The target is FAD assembly factor SdhE from Alphaproteobacteria.

Target sequence: MDDLAIRRKRLLYQSRHRGTQEGDLVLGGFASAHLDRLDGEELDQFEALVGQTDADLMDWISGRATVPDGLGGKVFDLLVKFKNILIEH

Starting nanobody, numbered sequentially along the chain: EVQLVESGGGLVQTGDSLRLSCAASGSTSGINIMAWFRQAPGKQRELVARVSSDGDTAYADFAKVRFTISRDTAKQTVYLQMSSLRPEDTAVYYCAVIQLNESYWGQGTQVTVSS

A model of the two together, with the target as the first chain:
């Protein structure tokens, strides 16, 4: 198993084991749908987001708070779109 | 494009069980997530459960104990086993497929639970 595959498995596990129902649904679902298609730079972006608390993440993706500059970008935008599919329908 | 057909809804009594089915057809390769949502009269549509292609599941709080989502990947079919049904479960139940950030939806199947 190569280093990239190990990284993807770790990130998938972390996304599915958030400790909150909303985190498991949104982050776990996003990783299931997107993780295999993220390139190295996008994986860096995703890993940075996975390292944040669910409270902060939900505030940012809902727009209740402004996402920090270092965490915004393509992957954050995809996560916002994904959350809207699951929660805002 | 993916087409979804729900079945299994109906009128039942409190305490009964129902199994909903949803078959996906069309361009079904690459489906990542299949899910069930429900919408009760006058309420927003809400996620009930999701299942990924590798079998991982997640449930809304109200569904965790009484409902089970499952998937037959060979048939591209998702099921929702509902047990100990209550009048509060009365809703139109929708099947959804999520592929990246695109979603496809069925027309829904009515579940009505009488006391």
């Amino acid at each position: 198993m190569d280093d990239l595959a190990i990284r993807r498995k770790r990130l998938l596990y972390q996304s599915r084991h958030r400790g909150t129902q909303e985190g498991d649904l949104v982050l776990g679902g996003f990783a299931s749908a997107h993780l295999d298609r993220l390139d190295g730079e996008e994986l860096d972006q995703f890993e940075a987001l996975v390292g944040q608390t669910d409270a902060d993440l939900m505030d940012w993706i809902s727009g209740r708070a402004t996402v920090p500059d270092g965490l915004g970008g393509k992957v954050f935008d995809l996560l916002v779109k994904f959350k809207n599919i699951l929660i805002e329908h | 494009e993916v087409q979804l057909v729900e079945s299994g809804g109906g009128l039942v009594q409190t305490g009964d069980s129902l199994r909903l089915s949803c078959a996906a057809s069309g361009s079904t390769s690459g489906i990542n997530i299949m899910a069930w949502f429900r919408q009760a009269p006058g309420k927003q549509r809400e996620l009930v459960a999701r299942v990924s292609s590798d079998g991982d599941t997640a449930y809304a709080d109200f569904a965790k104990v009484r409902f089970t989502i499952s998937r037959d990947t060979a048939k591209q079919t998702v099921y929702l086993q509902m047990s100990s049904l209550r009048p509060e479960d009365t809703a139109v139940y929708y099947c959804a497929v999520i592929q990246l950030n695109e979603s496809y939806w069925g027309q829904g199947t009515q579940v009505t639970v009488s006391s």

All structures here were computed, and every change in binding is a model's prediction for that mutant's interface, not a measurement.

The first mutant, D54E+N101L, ranked far below the starting design. In CDR2, Asp54 had formed a salt bridge with the target's Arg16, while Asn101 in CDR3 had hydrogen-bonded to the target's His34 and the backbone of Leu78. Glutamate keeps the charge but reaches farther, and leucine's side chain cannot hydrogen-bond. Either might have mattered, but the mutant could not be placed reliably.

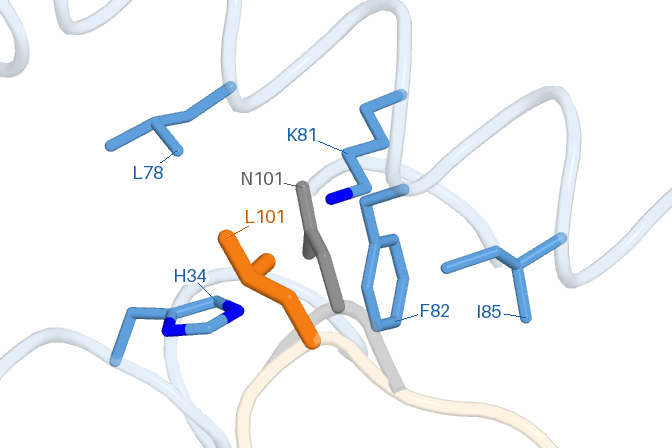
N101L near His34, Leu78 and Lys81, with the old side chain in gray, the new one in orange and target residues in blue. In every panel, a dashed line is a polar contact in that particular model; the text goes by what most predictions agree on, which may be fewer bonds.

S52E+L100I was predicted to be strongly deleterious, with no dependable pose. Ser52 had hydrogen-bonded to the target's Arg16, and Leu100 had rested against its His34 and Arg37. Glutamate may have crowded a CDR2 that already held two acids, or isoleucine's earlier branching may have fitted poorly.

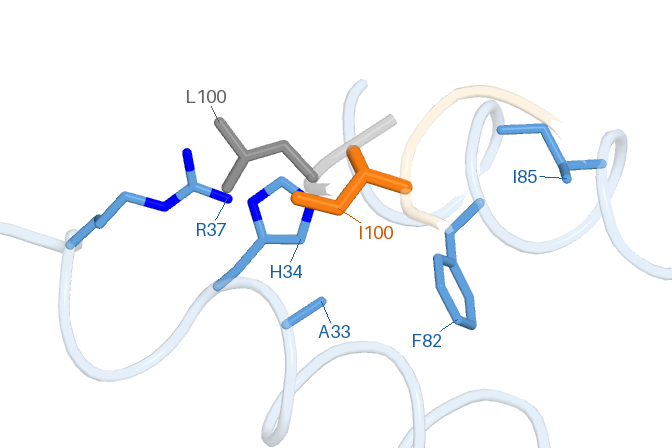
L100I beside the target's Ala33, His34 and Arg37.

A58G made a poorer predicted binder. Ala58 in CDR2 had touched the target's Leu25. Glycine removes that methyl group and may loosen the backbone, which could explain the uncertain pose.

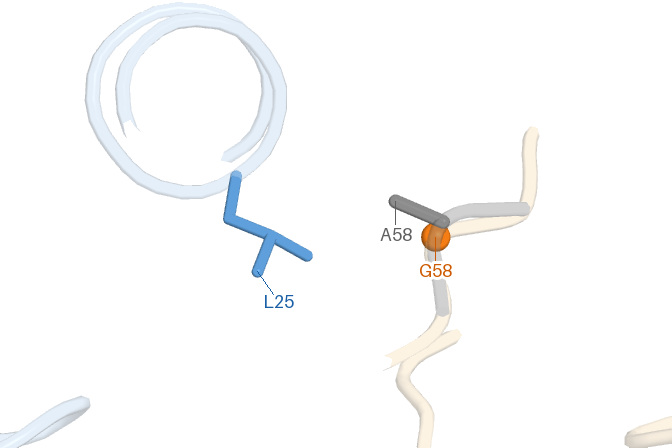
A58G next to the target's Leu25.

With D54N, the nanobody ranked far lower, and its position on the target was unresolved. Asparagine is about the size of aspartate but neutral, so this lone edit suggested that the salt bridge to the target's Arg16 was important.

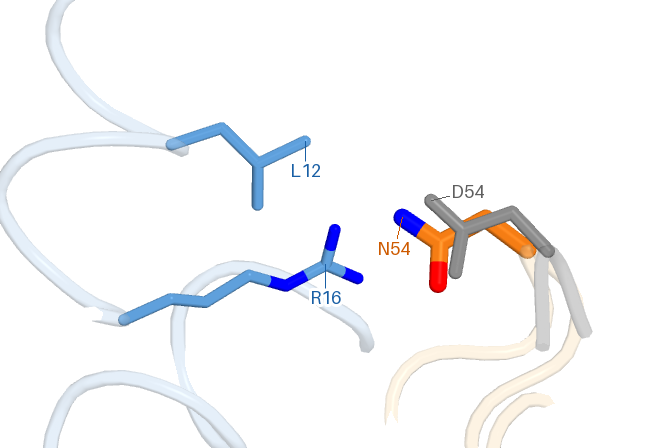
D54N, laid onto the earlier design's pose, near the target's Leu12 and Arg16.

I33V, in CDR1, ranked higher and became the working design. Isoleucine had lain against the target's Gly29 and Phe82, whereas the shorter valine met Ser32 and Ala33. The backbones of the binder's Gly30 and Leu100 gained hydrogen bonds to the target's Arg37 and His34, respectively, while some contacts with its Leu25 and Ile85 disappeared. The smaller side chain probably let the loops settle differently against the helices.

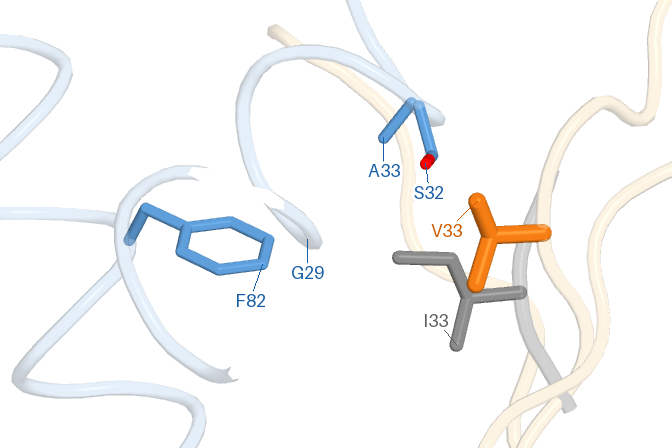
I33V among the target's Gly29, Ser32, Ala33 and Phe82.

The mutant D56S+N101S was a much poorer predicted binder and had no clear pose. Asp56 in CDR2 had both packed against the target's Arg16 and paired with its charge, and serine is short and neutral. Asn101 had by now been bonding to the target's Lys81 through its backbone, which serine could also do in principle. The two effects could not be separated.

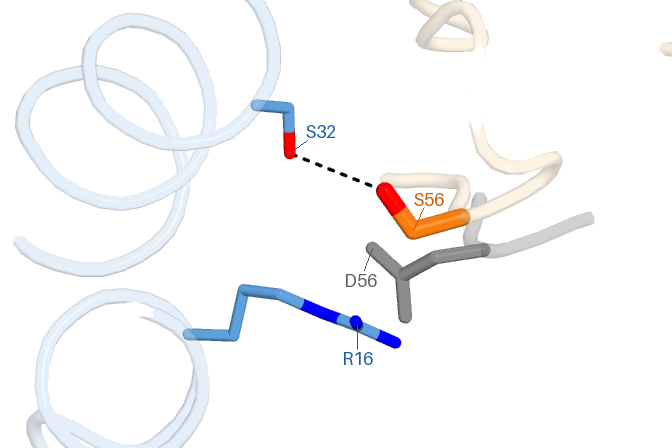
D56S with the target's Arg16 and Ser32.

I31F+L100Y was predicted to be highly beneficial, and both edits were carried forward. Ile31 in CDR1 had made no consistent contact, but phenylalanine spread across the target's Leu12, Ser32, Ala33, Leu35 and Asp36, and its backbone hydrogen-bonded to Asp36. Tyr100 kept leucine's contacts with the target's His34 and Leu78, adding packing against Arg37 and a backbone-to-backbone bond with Ala33. The binder's Asn32 also shifted its bonding from the target's Ala33 to Ser32. Broad rings seemed to suit this stretch, though neither edit was tested alone.

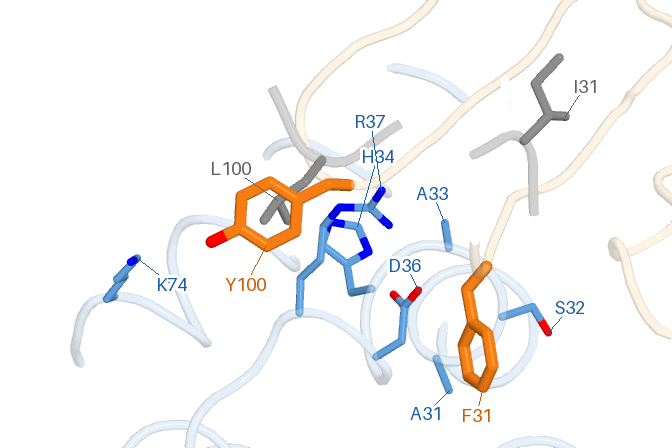
I31F+L100Y around the target's Ser32, Ala33, His34, Asp36 and Arg37.

N32S+R50N ranked far below the working design, and no trustworthy pose emerged. Arg50 in CDR2 had hydrogen-bonded to the target's backbone at Asp24 and Leu25 and lain over Gly29, a reach that asparagine probably lacked. The binder's Asn32 had bonded to the target's Ser32 through its backbone, so any cost of serine there may have come through the shape of CDR1.

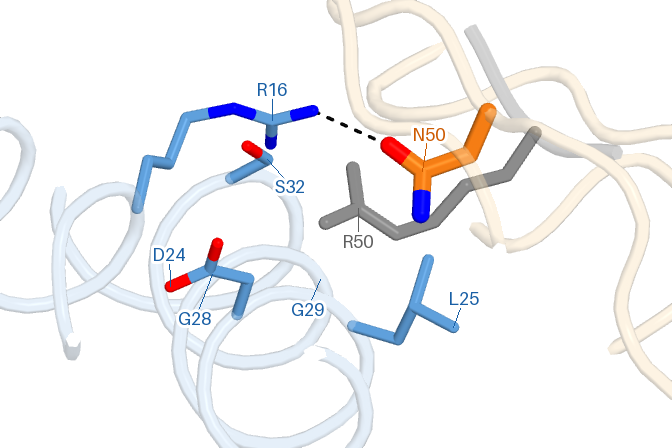
R50N facing the target's Asp24, Leu25 and Gly29.

For F31I+N32T, the prediction was strongly deleterious, with the pose left uncertain. Returning to isoleucine removed the ring that had covered the target's Ser32, Ala33 and Leu35. Threonine added a branched side chain next door, which may have disturbed the backbone bond to the target's Ser32.

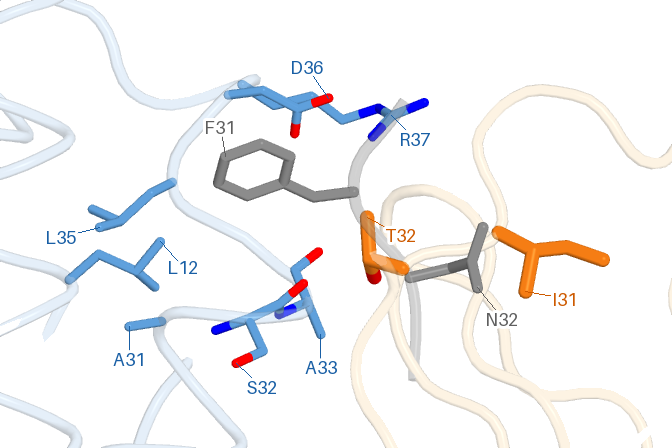
F31I+N32T, laid onto the earlier design's pose, near the target's Ser32, Ala33, Leu35 and Asp36.

F31V+Y59F also ranked far lower. Of the target residues that Phe31 had covered, valine reached only Asp36, and the neighboring Asn32 lost its backbone bond. Position 59 in CDR2 merely grazed the target's Gln21 and Leu25, with or without its hydroxyl. The missing ring at 31 was therefore the likelier cause, although the binder's Asp61 also lost a hydrogen bond to the target's Gln21.

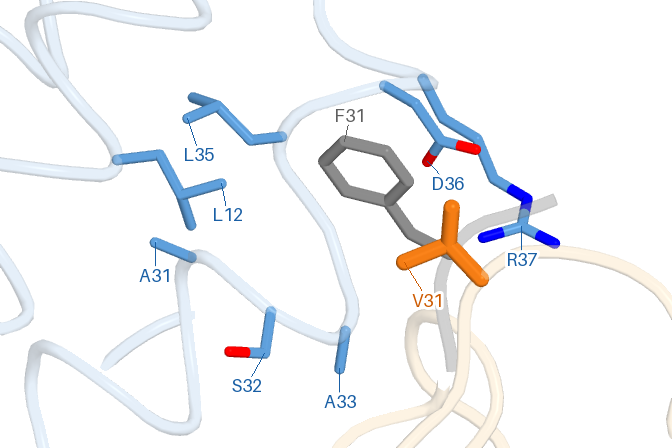
F31V by the target's Leu12, Ser32, Ala33, Leu35 and Asp36.

D56Q+Y100D gave a far poorer predicted binder that could not be docked with confidence. Glutamine removed one of the charges paired with the target's Arg16. Aspartate replaced the ring lying against the target's His34, Arg37 and Leu78 with a small charged group, perhaps a poor match for that partly nonpolar surface despite the nearby arginine.

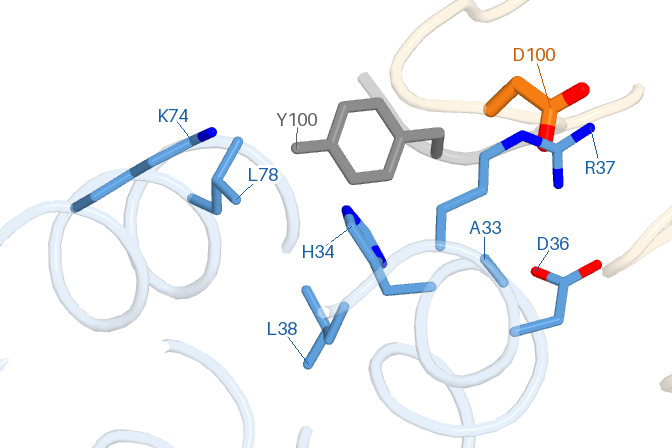
Y100D, laid onto the earlier design's pose, near the target's His34, Arg37 and Leu78.

G30D+Y100R was predicted to be very deleterious. Gly30 in CDR1 had only brushed the target's Asp36, and aspartate found no steady partner. Arg100 still touched the target's Arg37, but brought like charges together and lost tyrosine's contacts with Ala33, His34 and Leu78. The binder's Phe31 lost part of its hold too, so both loops may have contributed.

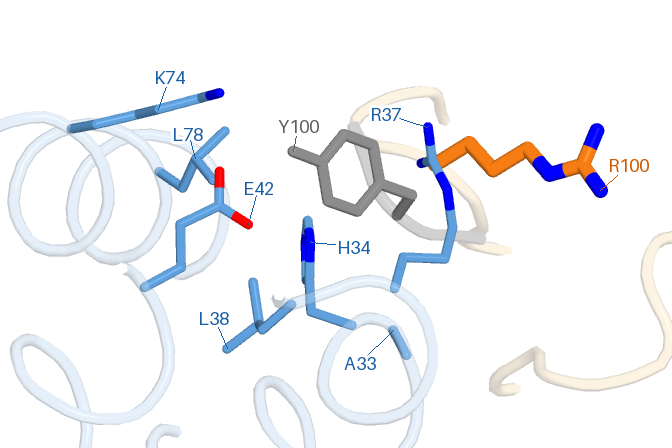
Y100R alongside the target's His34, Arg37 and Leu78.

R50Y+D56Q was a better predicted binder and became the working design. Tyr50 hydrogen-bonded to the target's backbone at Leu25 and Gly29 and packed against both residues and Leu86. Because glycine has no side chain, a flat ring can lie close to the helix there, which may explain the fit. Gln56 stayed against the target's Arg16 without a salt bridge, so that charge was dispensable in this pairing. Which edit drove the gain remained open.

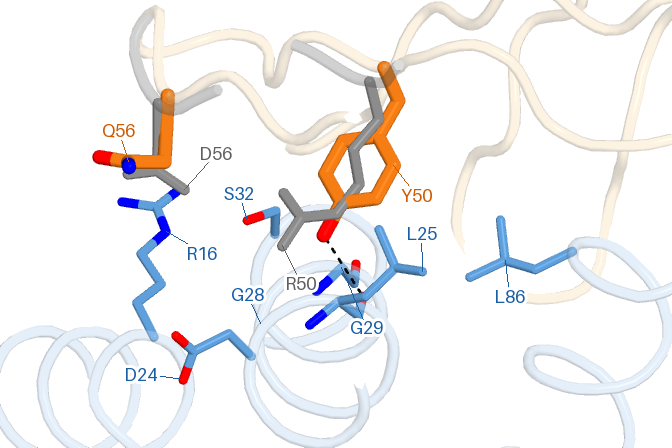
R50Y+D56Q with the target's Arg16, Leu25, Gly29 and Leu86.

Y50T+D54S ranked much lower and yielded no reliable pose. Threonine has a hydroxyl but was probably too short to span the target's Leu25, Gly29 and Leu86 as tyrosine had. Serine at 54 removed the remaining salt bridge to the target's Arg16, echoing D54N.

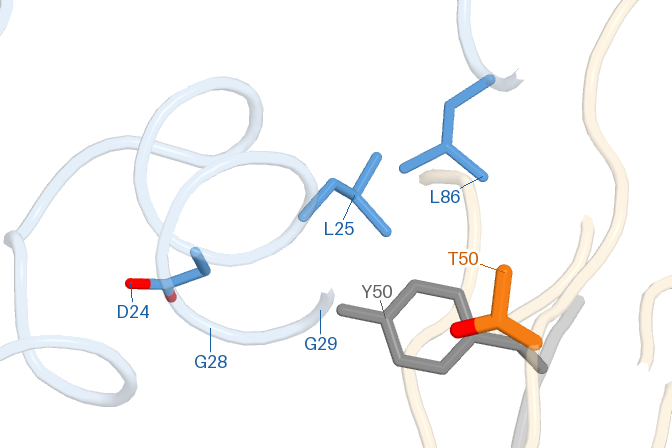
Y50T opposite the target's Leu25, Gly29 and Leu86.

Y100P+N101A was predicted to be deleterious. Proline touched only the target's His34, losing the packing on Arg37 and Leu78 along with both backbone hydrogen bonds, as might be expected of a residue with no ring to extend outward and no backbone NH. Ala101 kept the backbone bond to the target's Lys81, which pointed to proline as the more likely cause.

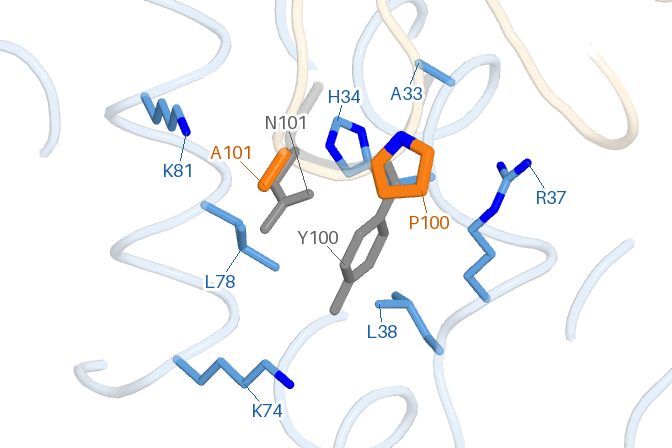
Y100P+N101A near the target's His34, Arg37, Leu78 and Lys81.

The mutant S52E+A58G ranked far below the working design, without a settled pose. Glutamate again replaced the small serine that hydrogen-bonded to the target's Arg16. Ala58 by now scarcely reached the target's Leu25, so lost packing explained little, though glycine may have made CDR2 more flexible.

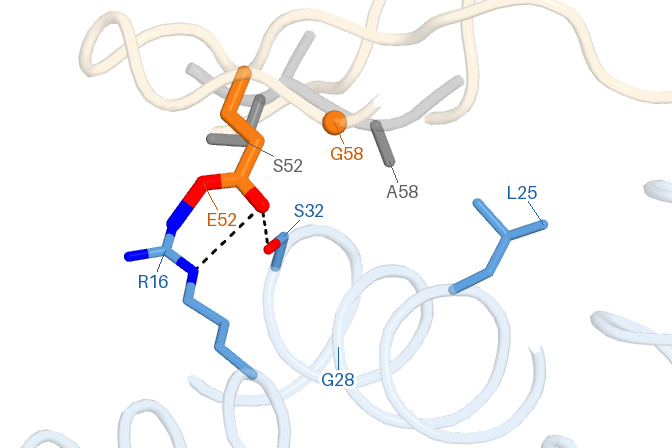
S52E+A58G with the target's Arg16 and Leu25.

The best design overall carried I31F+I33V+R50Y+D56Q+L100Y. It ranked far higher than the start, and its interface was predicted with confidence.

Final sequence: EVQLVESGGGLVQTGDSLRLSCAASGSTSGFNVMAWFRQAPGKQRELVAYVSSDGQTAYADFAKVRFTISRDTAKQTVYLQMSSLRPEDTAVYYCAVIQYNESYWGQGTQVTVSS

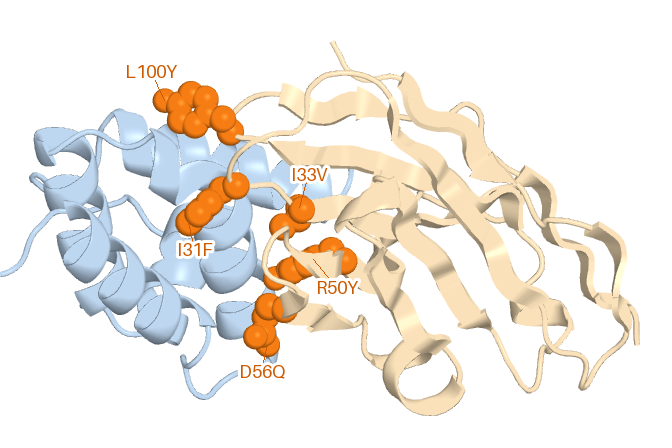
The whole final complex, with the target in pale blue, the binder in pale orange and the side chains that differ from the start as orange spheres.

The predictions favor a binder that lays aromatic rings along SdhE's helices: Phe31 over the target's Ser32, Ala33, Leu35 and Asp36, Tyr100 against its His34, Arg37 and Leu78, and Tyr50 across its Leu25, Gly29 and Leu86. Each ring arrived with a second edit, so their separate contributions are inferred. Single edits support valine over isoleucine at binder position 33, alanine over glycine at 58 and, most strongly, a negatively charged Asp54 facing the target's Arg16. Around that arginine, the best design paired a small Ser52 with a neutral Gln56. Its Asn32 and Asn101 supplied backbone hydrogen bonds, and the nonpolar Phe37, Leu47 and Ile98 together covered the target's Leu25, Phe82, Ile85 and Leu86.

The predictions argue against neutralizing Asp54 or putting glycine at 58. On the evidence of paired edits, they also discourage smaller side chains at 31 and 50, glutamate at 52, and a charged residue or proline at 100.